Client: A glutamate on a loop of my target, an ACT domain-containing protein from Pontibacter, sits among framework and CDR2 side chains of my nanobody.

The target is: MQTLKIYTENKIGVLEKVTTVFTRNRVNIMTLNLRANALQELSLISVSADISQELAQKVIPQLKRIIEVADAKLKEGSKL

The starting nanobody is: EVQLVESGGGLVQAGGSLRLSCVASGISDIGYAIAWYRQPPGNERDWVATITPDYIRPADSVKGRFTVSRDNAKNTLYLQMNSLEPEDTATYYCWDYENYIWGQGTLVTVSS

This is the structural model for those sequences.
Amino acid sequence: MQTLKIYTENKIGVLEKVTTVFTRNRVNIMTLNLRANALQELSLISVSADISQELAQKVIPQLKRIIEVADAKLKEGSKL
Amino acid sequence: EVQLVESGGGLVQAGGSLRLSCVASGISDIGYAIAWYRQPPGNERDWVATITPDYIRPADSVKGRFTVSRDNAKNTLYLQMNSLEPEDTATYYCWDYENYIWGQGTLVTVSS
């Protein structure tokens, strides 16, 4: 179980773009949490999935190519 | 428990410079994505700049005048403010996107 933290602009369609990256990599999302606030410049999307750390590291650059994504990281210390 | 404490605010003349600090305390480090916001007197809180290890973005209104940086060894976020203008007068807050916490703020007053 790995958790990805994804820092995005709060714009229409961003969640769809983010989840599409997981689909392209054949990753089933186990949990997804979005914490958005209209007054904040960025929102945080937290995605947990049963994937290897190696695959998670390949997914991160794909997420960062989305124009609305400011940054993404793998949460430290998770083991399956 | 994580707390954010801003410091370095004060009275400064227009055209001057000031450096603000935001220190995370408690058992956790300062957040991966962290930002400066400001609230001018009688107005809403406005975004100033965001920083992550791989990404730095200032608001257009302060681009070229303000520089955000961080020192992970000191668990500290900085805002270097140059060429200050009276409209920069505000209470400055840091915001941790990961922990969802605000600091208590530090007042900056820029006089004509």
């Amino acid at each position: 179980m790995q958790t990805l933290k994804i820092y995005t602009e709060n714009k229409i369609g961003v969640l769809e773009k983010v989840t599409t990256v997981f689909t392209r990599n054949r990753v089933n999302i186990m949990t997804l949490n979005l914490r958005a606030n209209a007054l904040q410049e960025l929102s945080l999307i937290s995605v947990s999935a049963d994937i290897s750390q190696e695959l998670a590291q390949k997914v991160i650059p794909q997420l960062k190519r989305i124009i609305e994504v400011a940054d993404a990281k793998l949460k430290e210390g998770s083991k399956l | 428990e994580v707390q954010l404490v801003e410091s370095g605010g004060g009275l400064v003349q227009a055209g001057g410079s000031l450096r603000l600090s935001c220190v995370a305390s408690g058992i956790s480090d300062i957040g991966y994505a962290i930002a400066w916001y400001r609230q001018p007197p009688g107005n809403e809180r406005d975004w100033v700049a965001t920083i992550t290890p791989d990404y730095i973005r200032p608001a257009d209104s302060v681009k070229g005048r303000f520089t955000v940086s961080r020192d992970n060894a000191k668990n500290t976020l900085y805002l270097q403010m140059n060429s200050l203008e009276p409209e920069d007068t505000a209470t400055y807050y840091c915001w941790d996107y990961e922990n969802y916490i605000w600091g208590q703020g530090t007042l900056v007053t820029v006089s004509s």

How do they meet?

Consultant: That glutamate is E41, numbering sequentially along each chain rather than by an antibody scheme. The binder's Y37, W47, T50 and R57 surround it, while CDR1 and CDR3 reach the target's strands around Y7. All structures and effects on binding here are computed estimates, untested by experiment. Each mutant is compared with the reference, the best design so far.

Client: Suppose D54Y is introduced into CDR2. What happens to binding?

Consultant: Little change is predicted. The aspartate forms a salt bridge with target K64 but lies near the like-charged D71, and tyrosine only grazes both. Losing an attraction and a repulsion together may even out.

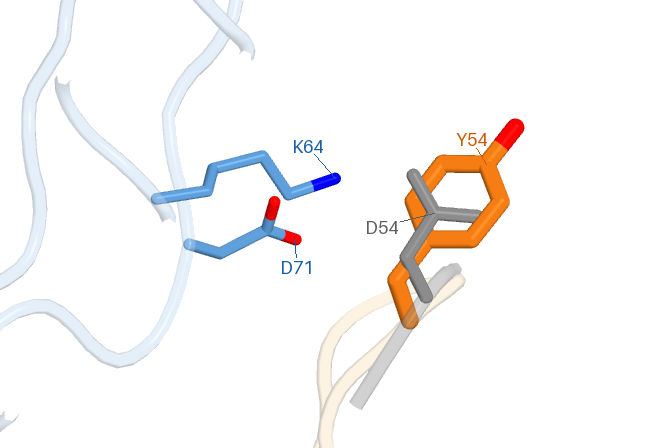
D54Y beside target K64 and D71, with the old side chain gray, the new one orange and target residues blue. The close-ups each come from a single predicted structure, whose polar contacts are dashed; the text follows the consensus of the predictions, so the two can differ.

Client: If we introduce T50G, should we expect improvement?

Consultant: No, expect a decline. This CDR2 threonine hydrogen-bonds to target E41. Glycine has no hydroxyl to offer, a plausible cause, though the mutant cannot be placed reliably on the target.

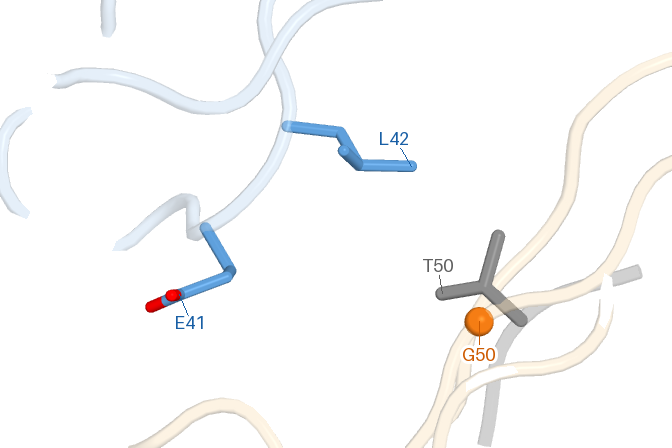
T50G with target E41 and L42.

Client: How would you characterise A33L, in CDR1?

Consultant: Predicted binding is severely impaired. Alanine rests against target Y7, and with leucine no convincing arrangement emerges. There may be room for little more than a methyl group.

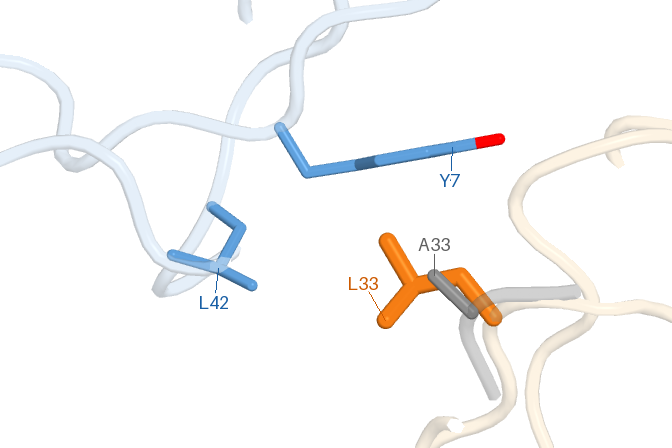
A33L near target Y7 and L42.

Client: Verdict on A33F?

Consultant: Strongly detrimental, by prediction. Aromatic rings can stack, but here alanine's contact with target Y7 gives way to an uncertain binding mode. As with leucine, I infer crowding.

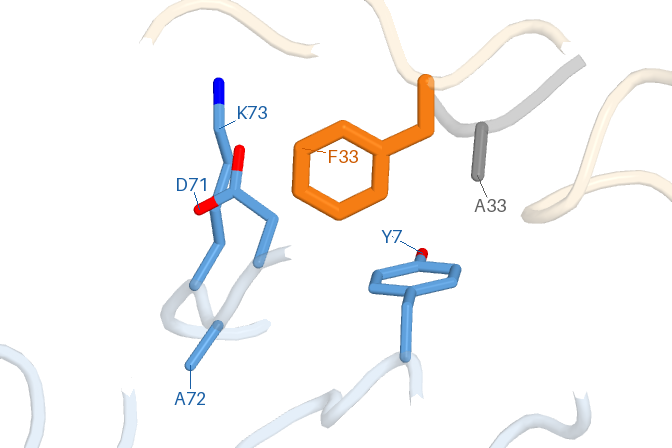
A33F with target Y7, D71, A72 and K73.

Client: Does D54E strengthen, weaken or preserve binding?

Consultant: It preserves it, by this estimate. Glutamate keeps both the salt bridge to target K64 and the unfavorable proximity to D71, so its extra reach brings no evident gain.

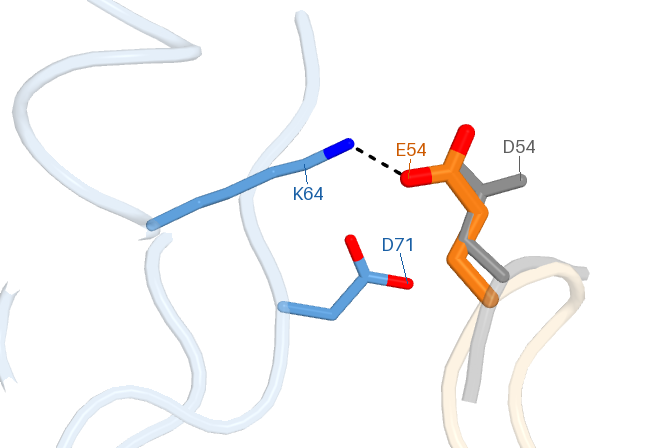
D54E beside target K64 and D71.

Client: Suppose we put Y100P into CDR3. What follows?

Consultant: Probably little change in modelled binding. Tyrosine lies against target R35 and hydrogen-bonds to its backbone, whereas proline hardly reaches it. Meanwhile binder Y37 gains contact with target L39, and binder Y55 with target L42, which may compensate.

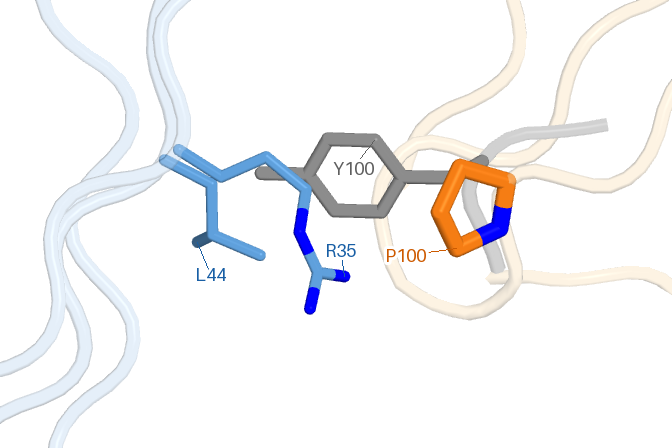
Y100P near target R35 and L44.

Client: Should we expect T50K to improve the binder?

Consultant: No, expect a steep decline. Lysine could in principle pair with target E41, threonine's hydrogen-bond partner, but the mutant has no dependable placement. It is probably too long for this spot, whatever its charge.

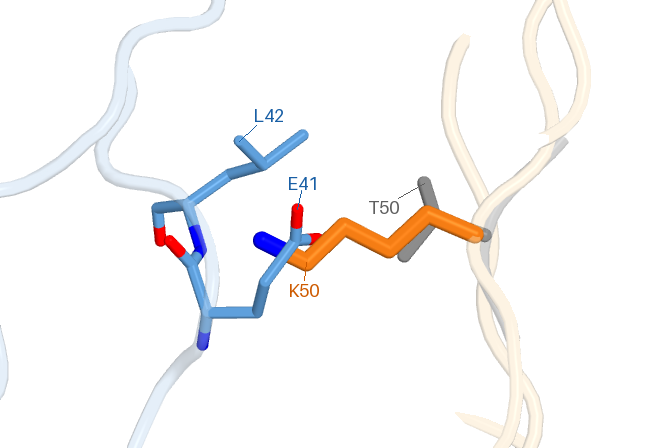
T50K laid onto the earlier design's pose, with target E41 and L42.

Client: Characterise the outcome of T52Y.

Consultant: Greatly impaired binding is predicted. This CDR2 threonine nestles against target D71 and hydrogen-bonds to it. Tyrosine carries its hydroxyl much farther out on a bulky ring, which may be why no well-defined complex results.

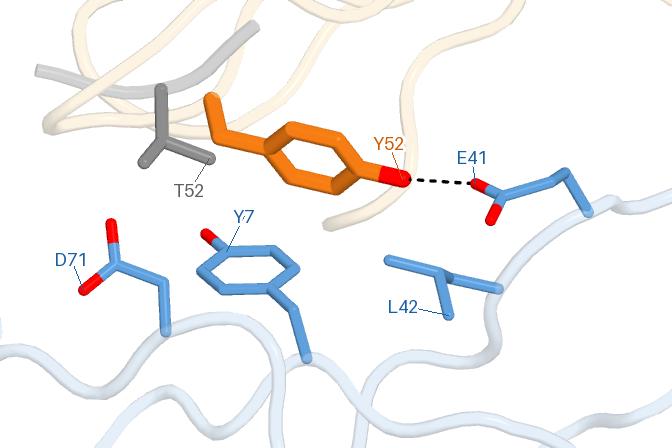
T52Y among target Y7, E41, L42 and D71.

Client: Your verdict on Y100A?

Consultant: Beneficial, by prediction, and this mutant becomes the reference. Alanine gives up tyrosine's hydrogen bond and only brushes target R35. However, binder Y97 gains a backbone hydrogen bond to R35 and contact with target Q40, while binder W47 gains a hydrogen bond to target E41. Removing the ring may let the neighbors settle. Proline removes it too without benefit, perhaps because it constrains the backbone.

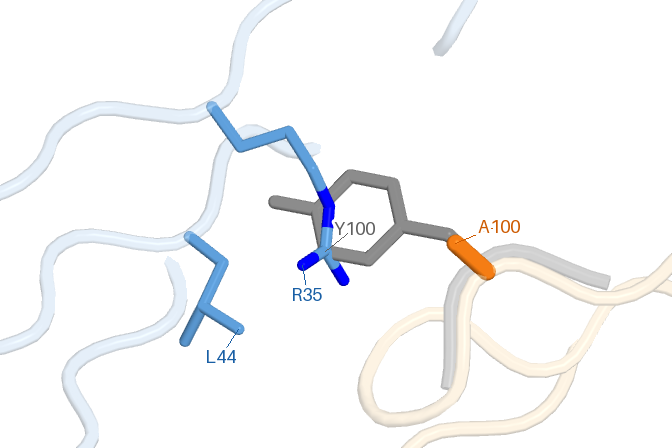
Y100A near target R35 and L44.

Client: With A100 in place, what is your best estimate for R57H?

Consultant: Binding is preserved, by this estimate, and the reference stays. The CDR2 arginine forms salt bridges with target E9 and E41, while histidine just hydrogen-bonds to E41. That suggests a polar contact suffices here.

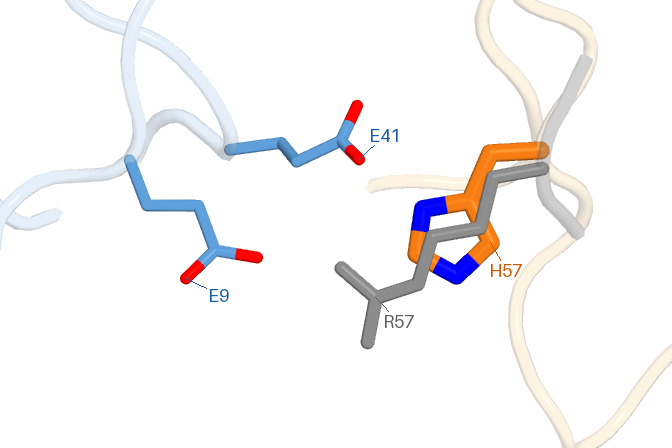
R57H with target E9 and E41.

Client: Suppose Y97W is introduced. What happens?

Consultant: Binding is predicted to weaken sharply. In the reference, this CDR3 tyrosine touches target Y7, Q40 and L42, and hydrogen-bonds to the backbone of E41 and L42, besides its own backbone link to R35. With tryptophan the docking becomes uncertain. A larger ring with no hydroxyl probably cannot fit that loop in the same way.

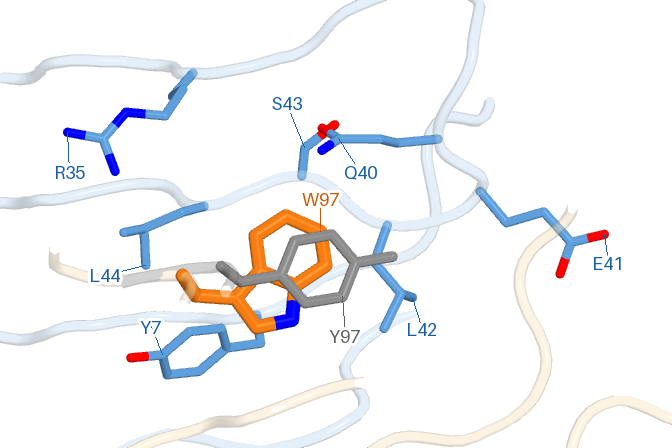
Y97W among target Y7, R35, Q40, E41, L42, S43 and L44.

Client: If we make Y55F, should we expect a better binder?

Consultant: No, expect a large decline. In the current reference, this CDR2 tyrosine rests on target A70 and hydrogen-bonds to E41. Phenylalanine contacts A70 and L42 but cannot make that bond, and binder Y37, W47 and T50 lose theirs to E41 as well. A new bond from binder E98 to target Y7 does not make up the loss. The hydroxyl seems to support the wider network.

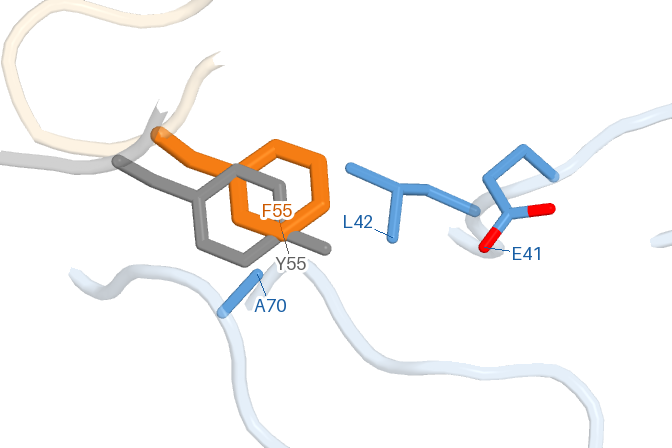
Y55F with target E41, L42 and A70.

Client: How would you describe the effect of T52K?

Consultant: Heavily impaired binding, as modelled. Threonine's close contact with target D71 is replaced by no trustworthy arrangement, despite lysine's complementary charge. Together with the tyrosine mutant, this points to a need for a short side chain.

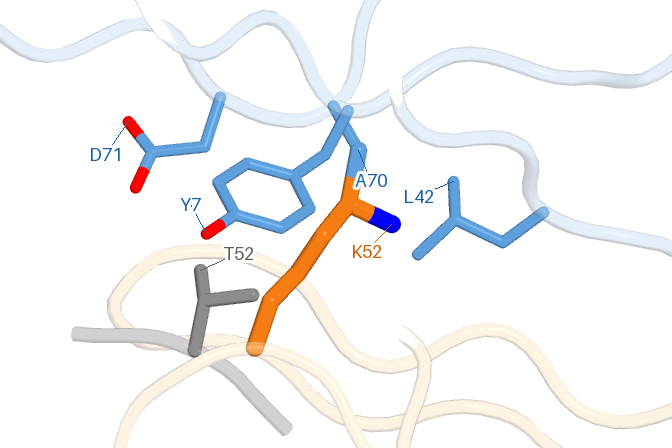
T52K near target Y7, L42, A70 and D71.

Client: Verdict on E98D, in CDR3?

Consultant: Predicted to be beneficial, so it joins Y100A in the reference. Glutamate has a salt bridge to target K73 and a backbone hydrogen bond to R35. Aspartate instead pairs with target K5, and both touches and hydrogen-bonds to Y7. In exchange, binder D54 loses a backbone bond to target D71, and binder Y97 loses its Y7 contact and its bond to the E41 backbone. The shorter acid apparently suits this strand well enough to outweigh those costs.

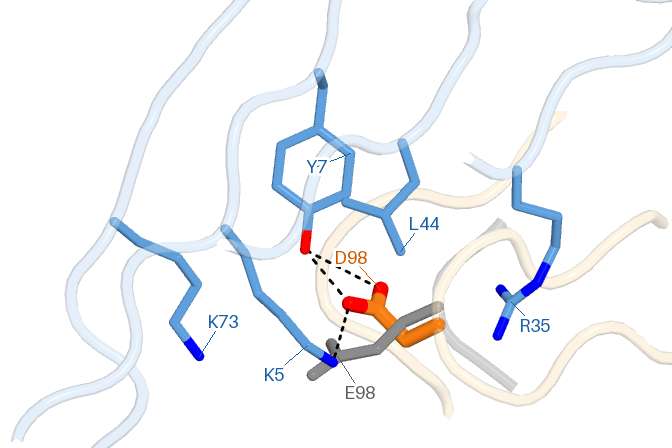
E98D among target K5, Y7, R35, L44 and K73.

Client: Would D29A strengthen, weaken or preserve binding?

Consultant: It is expected to preserve it, and the edit is not carried forward. Neither side chain at this CDR1 position makes lasting contact with the target, so there seems little to gain or lose.

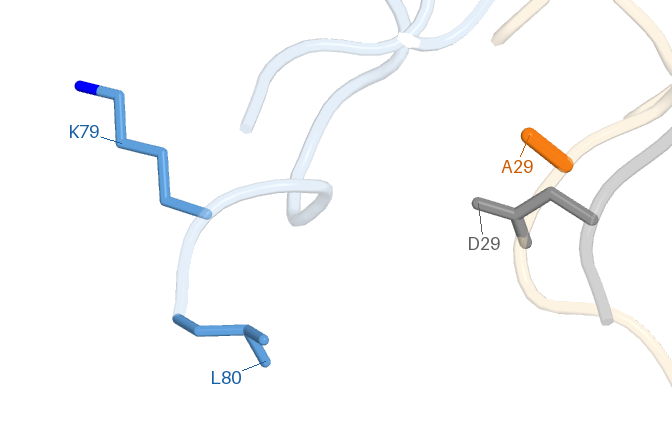
D29A with target K79 and L80.

Client: Suppose we introduce T50L. What happens to binding?

Consultant: It is predicted to weaken greatly. Leucine leans on target L42 but forfeits threonine's hydrogen bond to E41, and binder W47 and Y55 lose theirs too. Glycine, lysine and leucine all fare worse here, suggesting that both compact size and the hydroxyl matter.

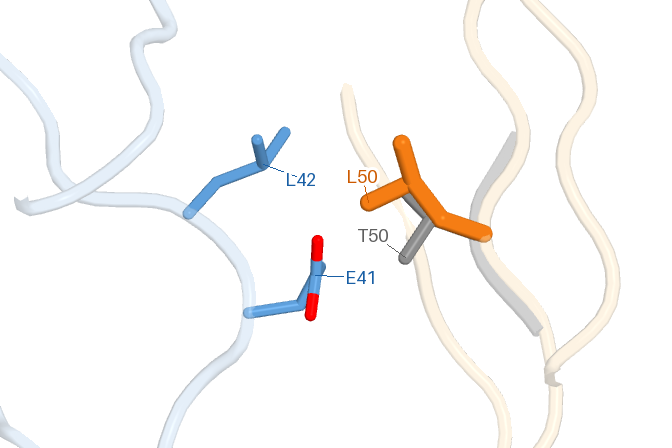
T50L beside target E41 and L42.

Client: Which design comes out best overall?

Consultant: The one carrying Y100A and E98D. It is predicted to bind far better than the start, with moderate confidence in the modelled interface.

Its sequence is: EVQLVESGGGLVQAGGSLRLSCVASGISDIGYAIAWYRQPPGNERDWVATITPDYIRPADSVKGRFTVSRDNAKNTLYLQMNSLEPEDTATYYCWDYDNAIWGQGTLVTVSS

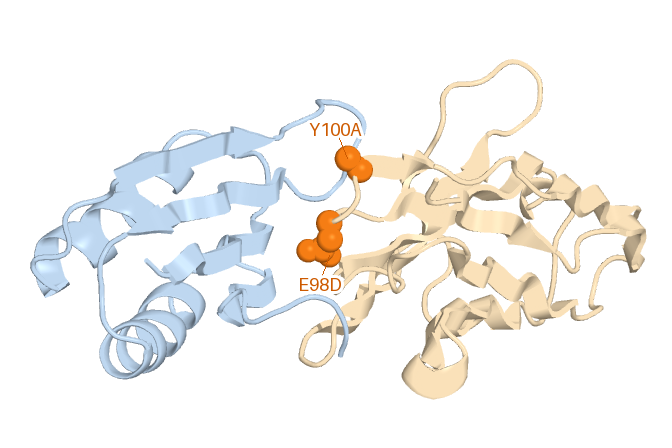
The whole final complex, target pale blue and binder pale orange, with the side chains from Y100A and E98D as orange spheres.

Client: So what does this target want from a binder?

Consultant: The predictions favor a polar network around target E41, supplied by binder Y37, W47, T50 and Y55, with arginine or histidine at 57. Along the target's strands, they favor a small A33 against Y7 and a compact T52 against D71. Binder Y32 touches both, though no mutant tests it. In CDR3, they favor tyrosine at 97 against the target's Q40 and L42, aspartate at 98 facing K5 and Y7, and alanine at 100, which rests against R35 in the final model.

Binder positions 29 and 54 tolerate the edits tried. The predictions argue against enlarging 33, 50, 52 or 97, or removing the hydroxyl at 50 or 55. Even beside a target acid, they prefer a short threonine to a long lysine.